# A nanobody against a Stenotrophomonas AP2 domain-containing protein

A tryptophan on one of the target's strands marks this binding site, offering both a broad aromatic face and a hydrogen-bond donor. The target is an AP2 domain-containing protein from Stenotrophomonas, possibly a single domain of it, and the binder is a 116-residue nanobody. All structures and binding outcomes here come from computation, not measurement.

Target sequence: MRRKLGEWEVWSSVENDGGPTYRTAIWVKHEGRGIIRAHYLQGFRHNQAEEATRFIEQQLNDVTGVSVDGTLRIR

Starting nanobody: QVQLQESGGGLVQAGGSLRLSCVASGRRFKGDLDVWFRQAPGKERKFVAAIESKGPDSAESVKGRFTISRDNAKNTVHLQMNSLKPEDTAVYYCHSFTERGRLVYWGKGTQVTVSS

Computed backbone of the complex, before any changes:
């Protein structure tokens, strides 16, 4: 899932790095300023990639903007 | 399971150059988004450079000095680092988006140490 918020591209990701669970992040990229950040939602464990995807897409929908340093603004 | 492996780090004097490589095992780079990050001891991981289909980009602190590129024939992403400074000392990590933001992979990192 991807969104554009002003000059920011914002998208969700799901990753597994060898364990039995998935973790989720919201990524931001500024086209003109060379900024990329990942915001991992710590403390949430998901046993299935589909569950993790639904979770992080819901979180991404609550994002209202991105500050100049790449910090998320959330409803 | 896919793993990324960084190489090319080492000790270099200020003003010198290094070329880092990142190879994905078990799959090919797809050209979506590949990113280099770096992490100094006790600090948070910071963005260095990225490449996607529309071309490369880099953090302001390394613009003009570092260049990211992709070599599809060797299934490798590179980071060319020129005019190195002691402040560039860090572990450098490769990160890859291979399926529209679903699967994100990290490497184990490669140490770069820049002496004055």
């Amino acid at each position: 899932m991807r969104r554009k918020l002003g000059e920011w591209e914002v998208w969700s990701s799901v990753e597994n790095d060898g364990g039995p669970t998935y973790r989720t992040a919201i990524w931001v990229k500024h086209e003109g300023r060379g900024i990329i950040r990942a915001h991992y939602l710590q403390g949430f464990r998901h046993n299935q990639a589909e569950e993790a995807t639904r979770f992080i897409e819901q979180q991404l929908n609550d994002v209202t903007g991105v500050s100049v340093d790449g910090t998320l603004r959330i409803r | 399971q896919v793993q990324l492996q960084e190489s090319g780090g080492g000790l270099v004097q200020a003003g010198g150059s290094l070329r880092l490589s990142c190879v994905a095992s078990g799959r090919r780079f797809k050209g979506d988004l590949d990113v280099w990050f770096r992490q100094a001891p006790g600090k948070e991981r910071k963005f260095v450079a990225a490449i996607e289909s529309k071309g490369p980009d880099s953090a302001e602190s390394v613009k003009g000095r570092f260049t990211i590129s992709r070599d599809n024939a060797k299934n490798t992403v590179h980071l060319q680092m020129n005019s190195l400074k002691p402040e560039d000392t860090a572990v450098y990590y490769c990160h890859s988006f291979t399926e529209r933001g679903r699967l994100v992979y990290w490497g184990k990192g490669t140490q770069v140490t820049v002496s004055s």

Numbering is sequential along each chain, not by an antibody scheme. The tryptophan is target W11, which binder L33 and F97 lie against. Nearby, binder F37, H95 and F97 meet target W27, while binder E52 and K54 form salt bridges with target K29 and E31, respectively. Each variant is compared with the baseline, the best design so far.

## The loops around W11 and K29

After L33→F in CDR1 and G101→D in CDR3, the binder is predicted to show a large loss in affinity. In the baseline, L33 rests on target W11, and G101 grazes target W11 and S12. The variant has no reliable pose, so its contacts are unknown. Either larger side chain could crowd this strand.

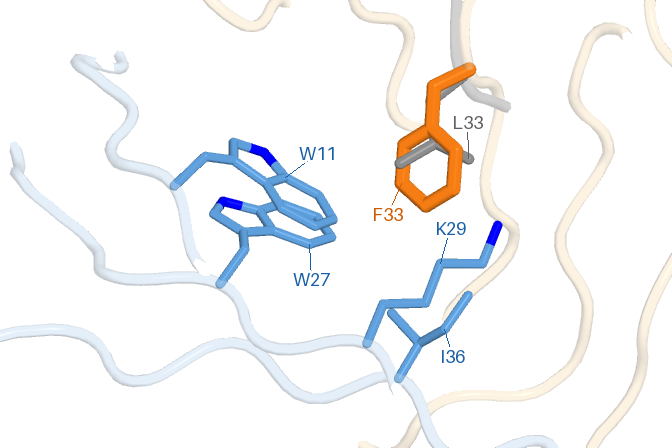
L33→F beside target W11, W27, K29 and I36, with the old side chain gray, the new one orange and target residues blue. In every panel, a dashed line is a polar contact in that particular model; only those that persist from model to model count as bonds in the text.

With S58→K in CDR2 and L103→M in CDR3, the predicted binding outlook is strongly negative. S58 only brushes target G34, and L103 has no consistent contact, yet the variant cannot be placed with confidence. These sparse contacts do not explain the loss.

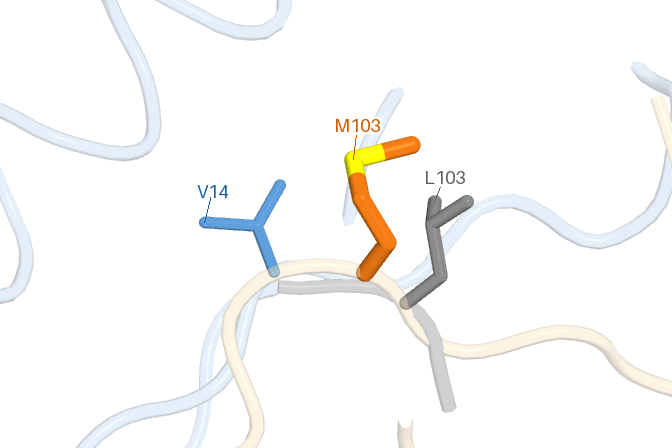
L103→M near target V14.

For the variant with D32→P in CDR1 and F97→I in CDR3, modelled binding deteriorates sharply. D32 skims target R2, while F97 lies against both target tryptophans. No dependable pose emerges. Proline may distort CDR1, or branched isoleucine may fit poorly where a flat ring sat.

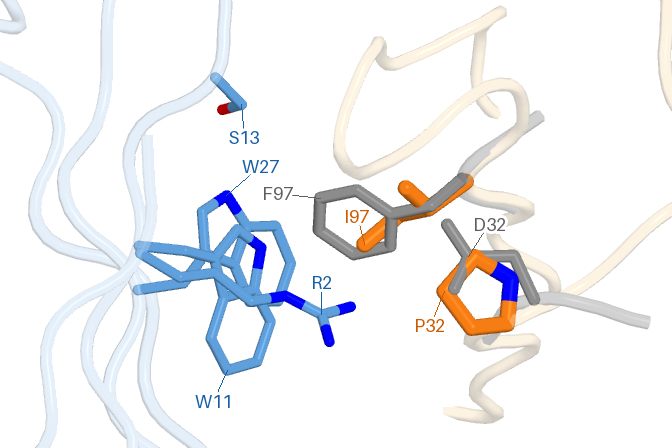
F97→I and D32→P, overlaid on the earlier pose, with target R2, W11, S13 and W27.

Together, K54→F in CDR2 and G101→S greatly weaken predicted affinity, and the pose becomes uncertain. K54 pairs with target E31, despite sitting near the like-charged target K29. Phenylalanine cannot make that salt bridge, though adding a side chain at 101, beside target W11 and S12, could equally be responsible.

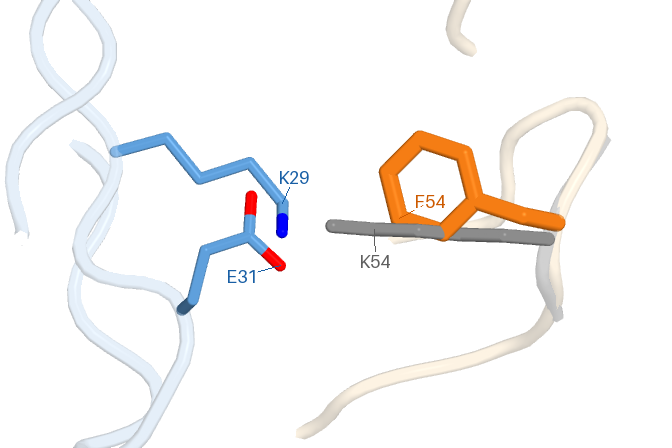
K54→F, overlaid on the earlier pose, with target K29 and E31.

The short version for D57→L in CDR2 is better predicted binding. The aspartate hardly reaches target G34, whereas leucine settles against target K29, E31, G34 and I36. A nonpolar side chain plausibly suits I36 and the carbon portions of the charged residues, and it removes a negative charge near E31. This variant becomes the baseline.

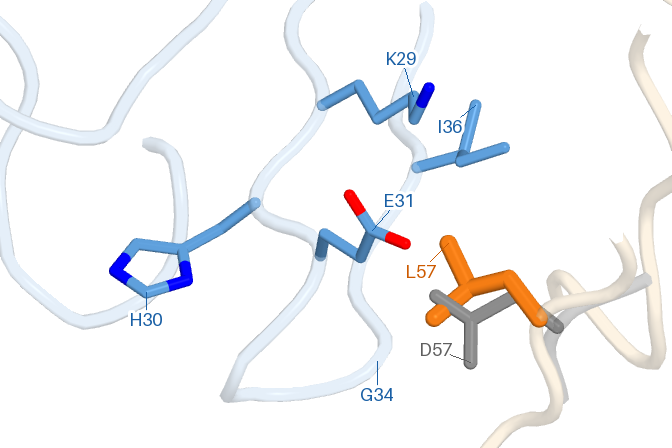
D57→L among target K29, H30, E31, G34 and I36.

## CDR3 and the target's strands

After F97→M, the binder is expected to lose affinity relative to the new baseline. Methionine still touches target W11 and W27, but binder K54 loses its salt bridge with target E31 and moves away from target K29. A flexible chain replacing a rigid ring may let the binder shift, with effects as far away as CDR2.

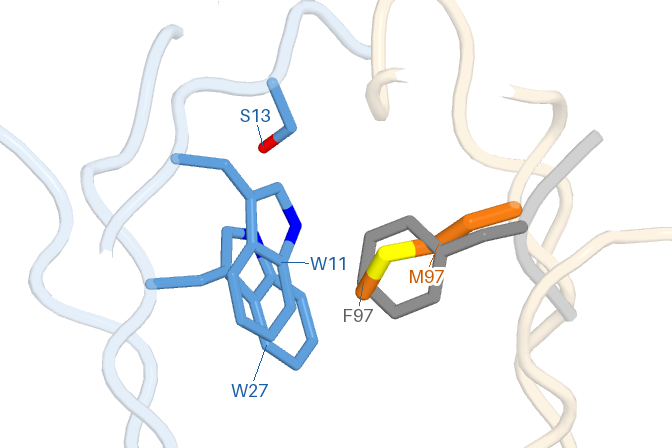
F97→M with target W11, S13 and W27.

For R102→G in CDR3, the predicted binding outlook is neutral. Arginine and glycine both just skim target S12, S13 and V14, suggesting that the long side chain contributes little. Binder V104 gains a backbone hydrogen bond with target V14, without a clear benefit, so the baseline stays.

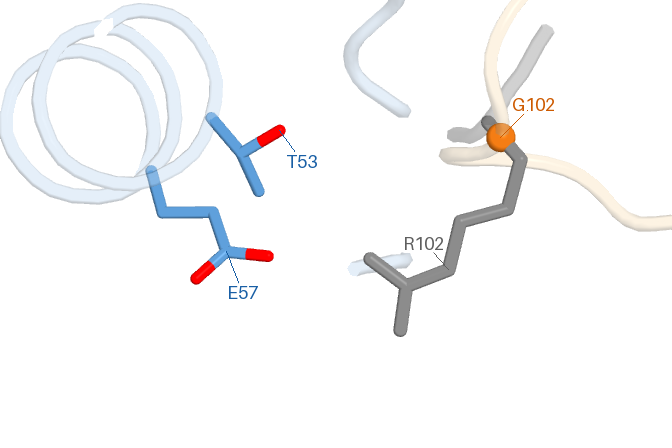
R102→G with target T53 and E57.

For the variant with L33→Y and R100→W in CDR3, computed binding deteriorates severely, leaving no trustworthy pose. L33 and R100 both lean on target W11. R100 also forms a salt bridge with target E9, while lying near the positive target R2 and K29. Lost charge pairing and crowding by the new rings are both plausible causes.

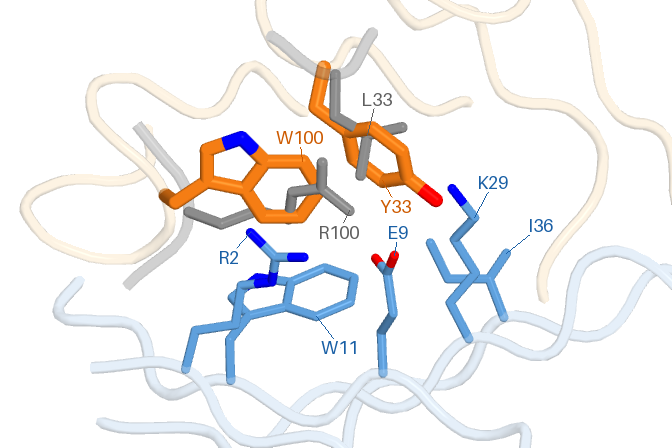
R100→W and L33→Y with target R2, E9, W11, K29 and I36.

R102→S leaves predicted affinity about where it is. Serine keeps the faint contact with target S13 and V14 but not S12, and binder V104 again gains a backbone hydrogen bond to target V14. As with glycine, the arginine seems dispensable in this baseline, which is retained.

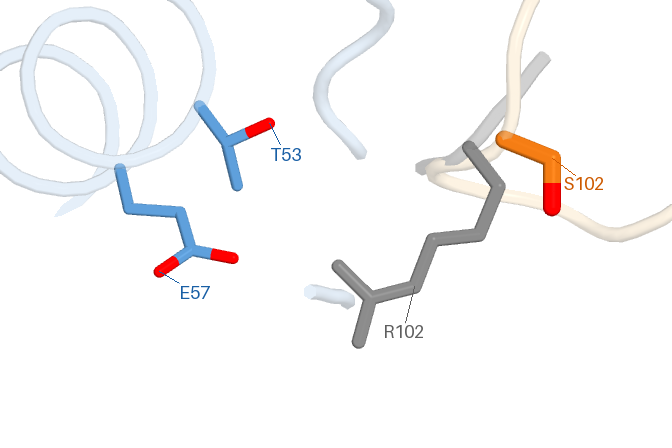
R102→S with target T53 and E57.

G101→D, this time alone, comes out with worse predicted binding. In the current baseline, glycine makes a backbone hydrogen bond with target S12, whereas aspartate holds no lasting contact. Binder E99 gains a salt bridge with target R2, and binder V104 moves from target E15 to W27. Meanwhile, binder F97 leaves target W27 and the K54 bridge to target E31 breaks. Glycine probably lets the loop approach the strand closely.

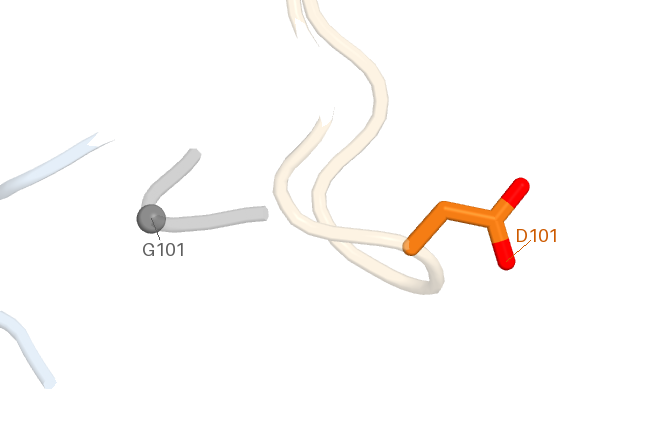
G101→D, with the old binder overlaid on the new pose and no target residue close enough to draw.

After F97→Y and R100→M, the binder is predicted to suffer a large drop in affinity, and its placement is unreliable. Tyrosine adds a hydroxyl to the ring touching target W11 and W27, while methionine removes the charge that pairs with target E9. Their effects cannot be separated here.

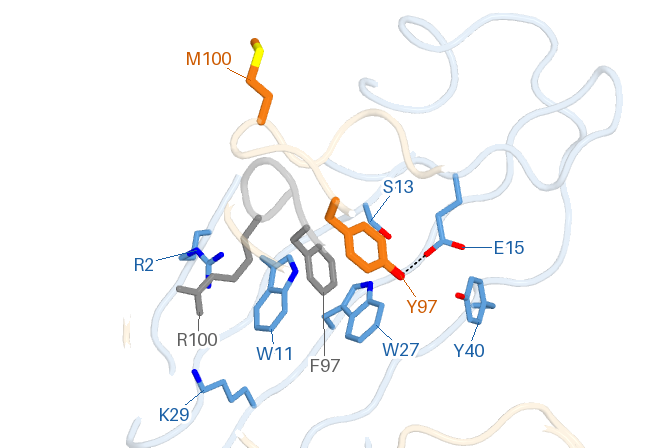
F97→Y and R100→M with target R2, W11, S13, E15, W27, K29 and Y40.

For F97→H, the modelled binding outlook is negative. Histidine keeps phenylalanine's contacts with target W11 and W27 and adds a hydrogen bond to W11. The contacts do not account for the decline, and an extra hydrogen bond is no guarantee of improvement.

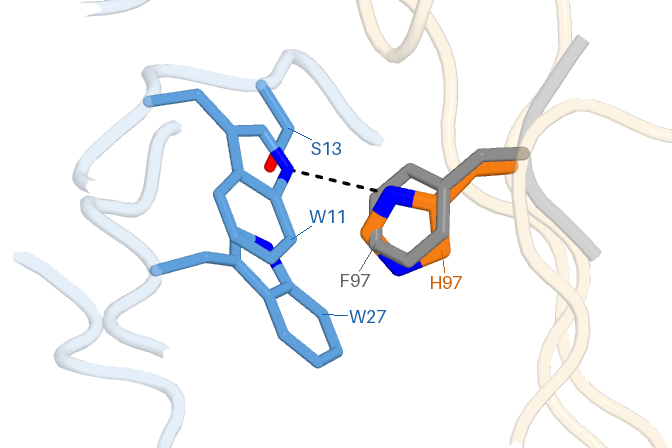
F97→H with target W11, S13 and W27.

For the variant with F97→D and L103→F, predicted binding improves greatly. Aspartate gives up the packing against both target tryptophans and hydrogen-bonds to W11, whose ring NH suits a carboxylate. L103 grazes target V14, while F103 has no persistent contact. Binder R100 now also lies against target E9, although binder L57 leaves target K29 and binder V104 leaves target S13.

The pair may reshape CDR3 favorably, but neither mutation is tested alone, so neither earns the credit. Both join L57 in the new baseline.

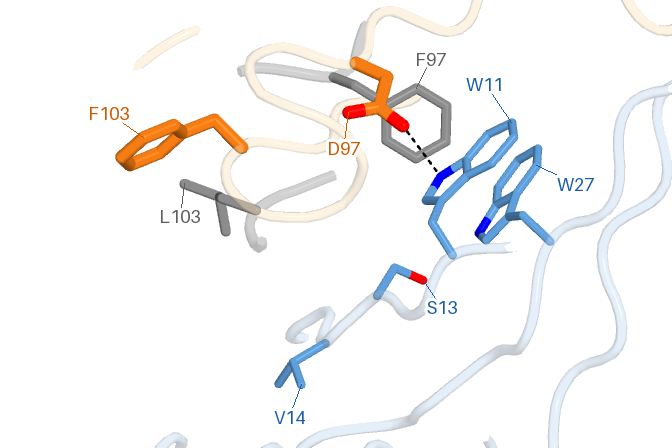
F97→D and L103→F with target W11, S13, V14 and W27.

## The CDR3 tip and its surroundings

Combining E99→F in CDR3 with R102→G markedly weakens predicted affinity. Neither original residue touches the target consistently; F99 does not either, and G102 just reaches target V14. Binder R100, however, withdraws from target R2 and loses its packing against target E9. Binder K54 gains a salt bridge to E9, and binder L57 and V104 regain target K29 and S13, without compensating. The damage may be indirect, through loop shape.

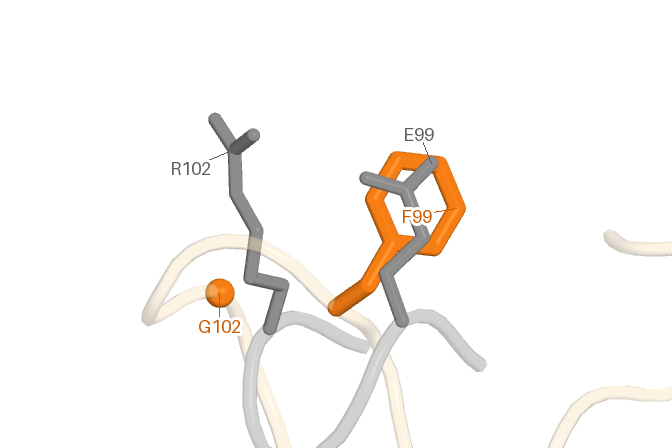
R102→G and E99→F, with no target residue close enough to draw.

The verdict on R100→P with R102→G is much worse predicted binding, with no credible pose. R102 makes no stable contact, but R100 stretches along target R2, E9 and W11 and pairs with E9's charge. Proline offers neither that reach nor that charge and restricts the backbone, though the glycine may also contribute.

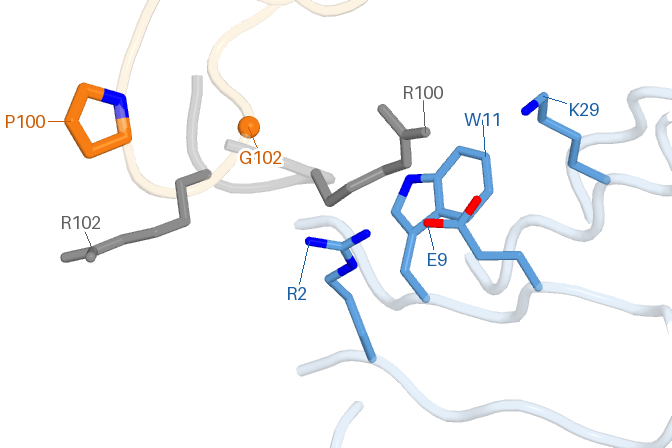
R100→P and R102→G, overlaid on the earlier pose, with target R2, E9, W11 and K29.

After S58→Y and E99→F, the binder is expected to roughly match the baseline, which stays. Tyrosine, like serine, only brushes target G34, and position 99 remains out of steady contact. F99 is therefore tolerated here, suggesting that its earlier loss involves G102 or the combination.

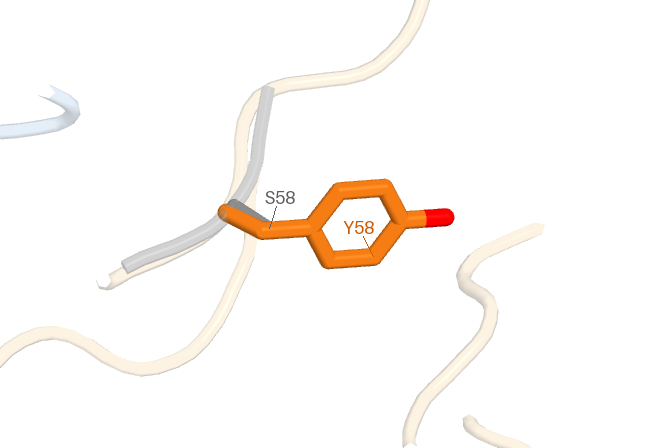
S58→Y, with no target residue close enough to draw.

With L33→M and G101→S, the computed binding outlook is strongly negative. Methionine keeps leucine's contact with target W11. Serine replaces glycine's light touch along target W11 to V14 with a hydrogen bond to W11. Binder D97 loses its own bond to that tryptophan, and binder R100 no longer lies against target R2 and E9. Serine may compete with D97, although methionine could also disturb the fit.

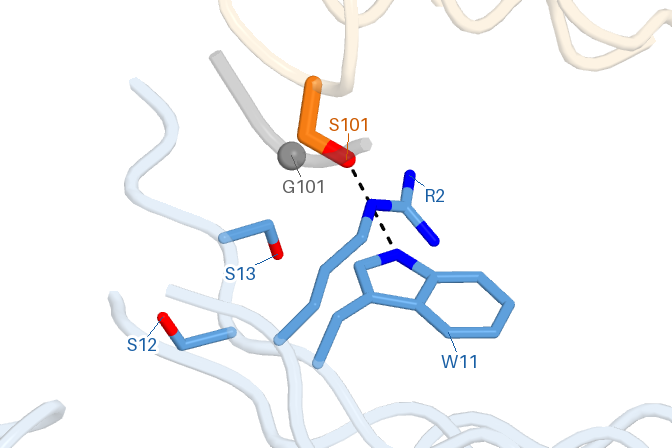
G101→S with target R2, W11, S12 and S13.

For the variant with L33→Y and D97→P, predicted binding deteriorates steeply and the pose is unresolved. Both mutations alter partners of target W11. Tyrosine is bulkier than the leucine resting there, and proline cannot reproduce aspartate's side-chain hydrogen bond.

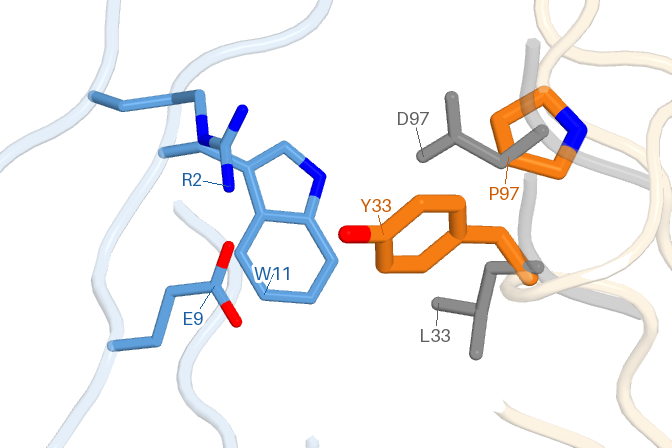
L33→Y and D97→P, overlaid on the earlier pose, with target R2, E9 and W11.

## The whole interface

The best design carries D57→L, F97→D and L103→F. It has a confidently modelled interface and is predicted to bind far better than the starting nanobody.

Final sequence: QVQLQESGGGLVQAGGSLRLSCVASGRRFKGDLDVWFRQAPGKERKFVAAIESKGPLSAESVKGRFTISRDNAKNTVHLQMNSLKPEDTAVYYCHSDTERGRFVYWGKGTQVTVSS

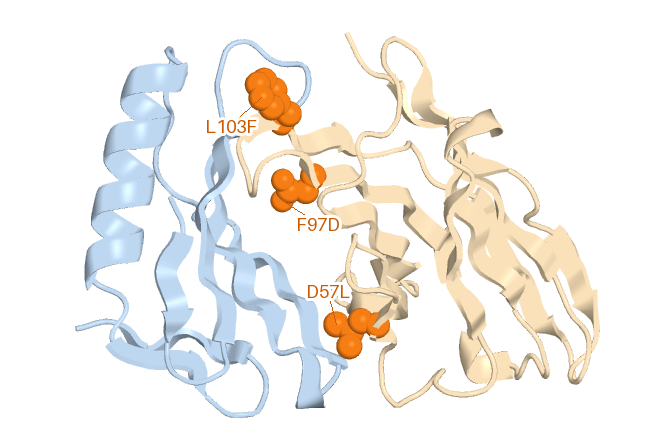
The final complex, with the target pale blue, the binder pale orange and side chains that differ from the start as orange spheres.

Around target W11, the predictions favor leucine at binder 33, aspartate at 97 together with phenylalanine at 103, arginine at 100 reaching target E9, and glycine at 101. Every variant altering 33, 100 or 101 fares worse, although only G101→D is tested alone.

In CDR2, they favor nonpolar leucine at 57 against target E31, G34 and I36, with E52 and K54 pairing with target K29 and E31. The remaining supports are untested by mutation. Binder F47 covers target G34 to I36, and binder F37, H95 and W106 meet target W27. W106 also hydrogen-bonds to target E15 and Y40, binder V104 touches target E15, and binder E44 pairs with target R37.

The predictions argue against larger residues at 33 or 101, methionine or histidine at 97, and variants that remove the charge at 54 or 100 or put proline in these loops. Positions 58, 99 and 102 tolerate some changes, but even lightly contacting residues need checking in each new combination.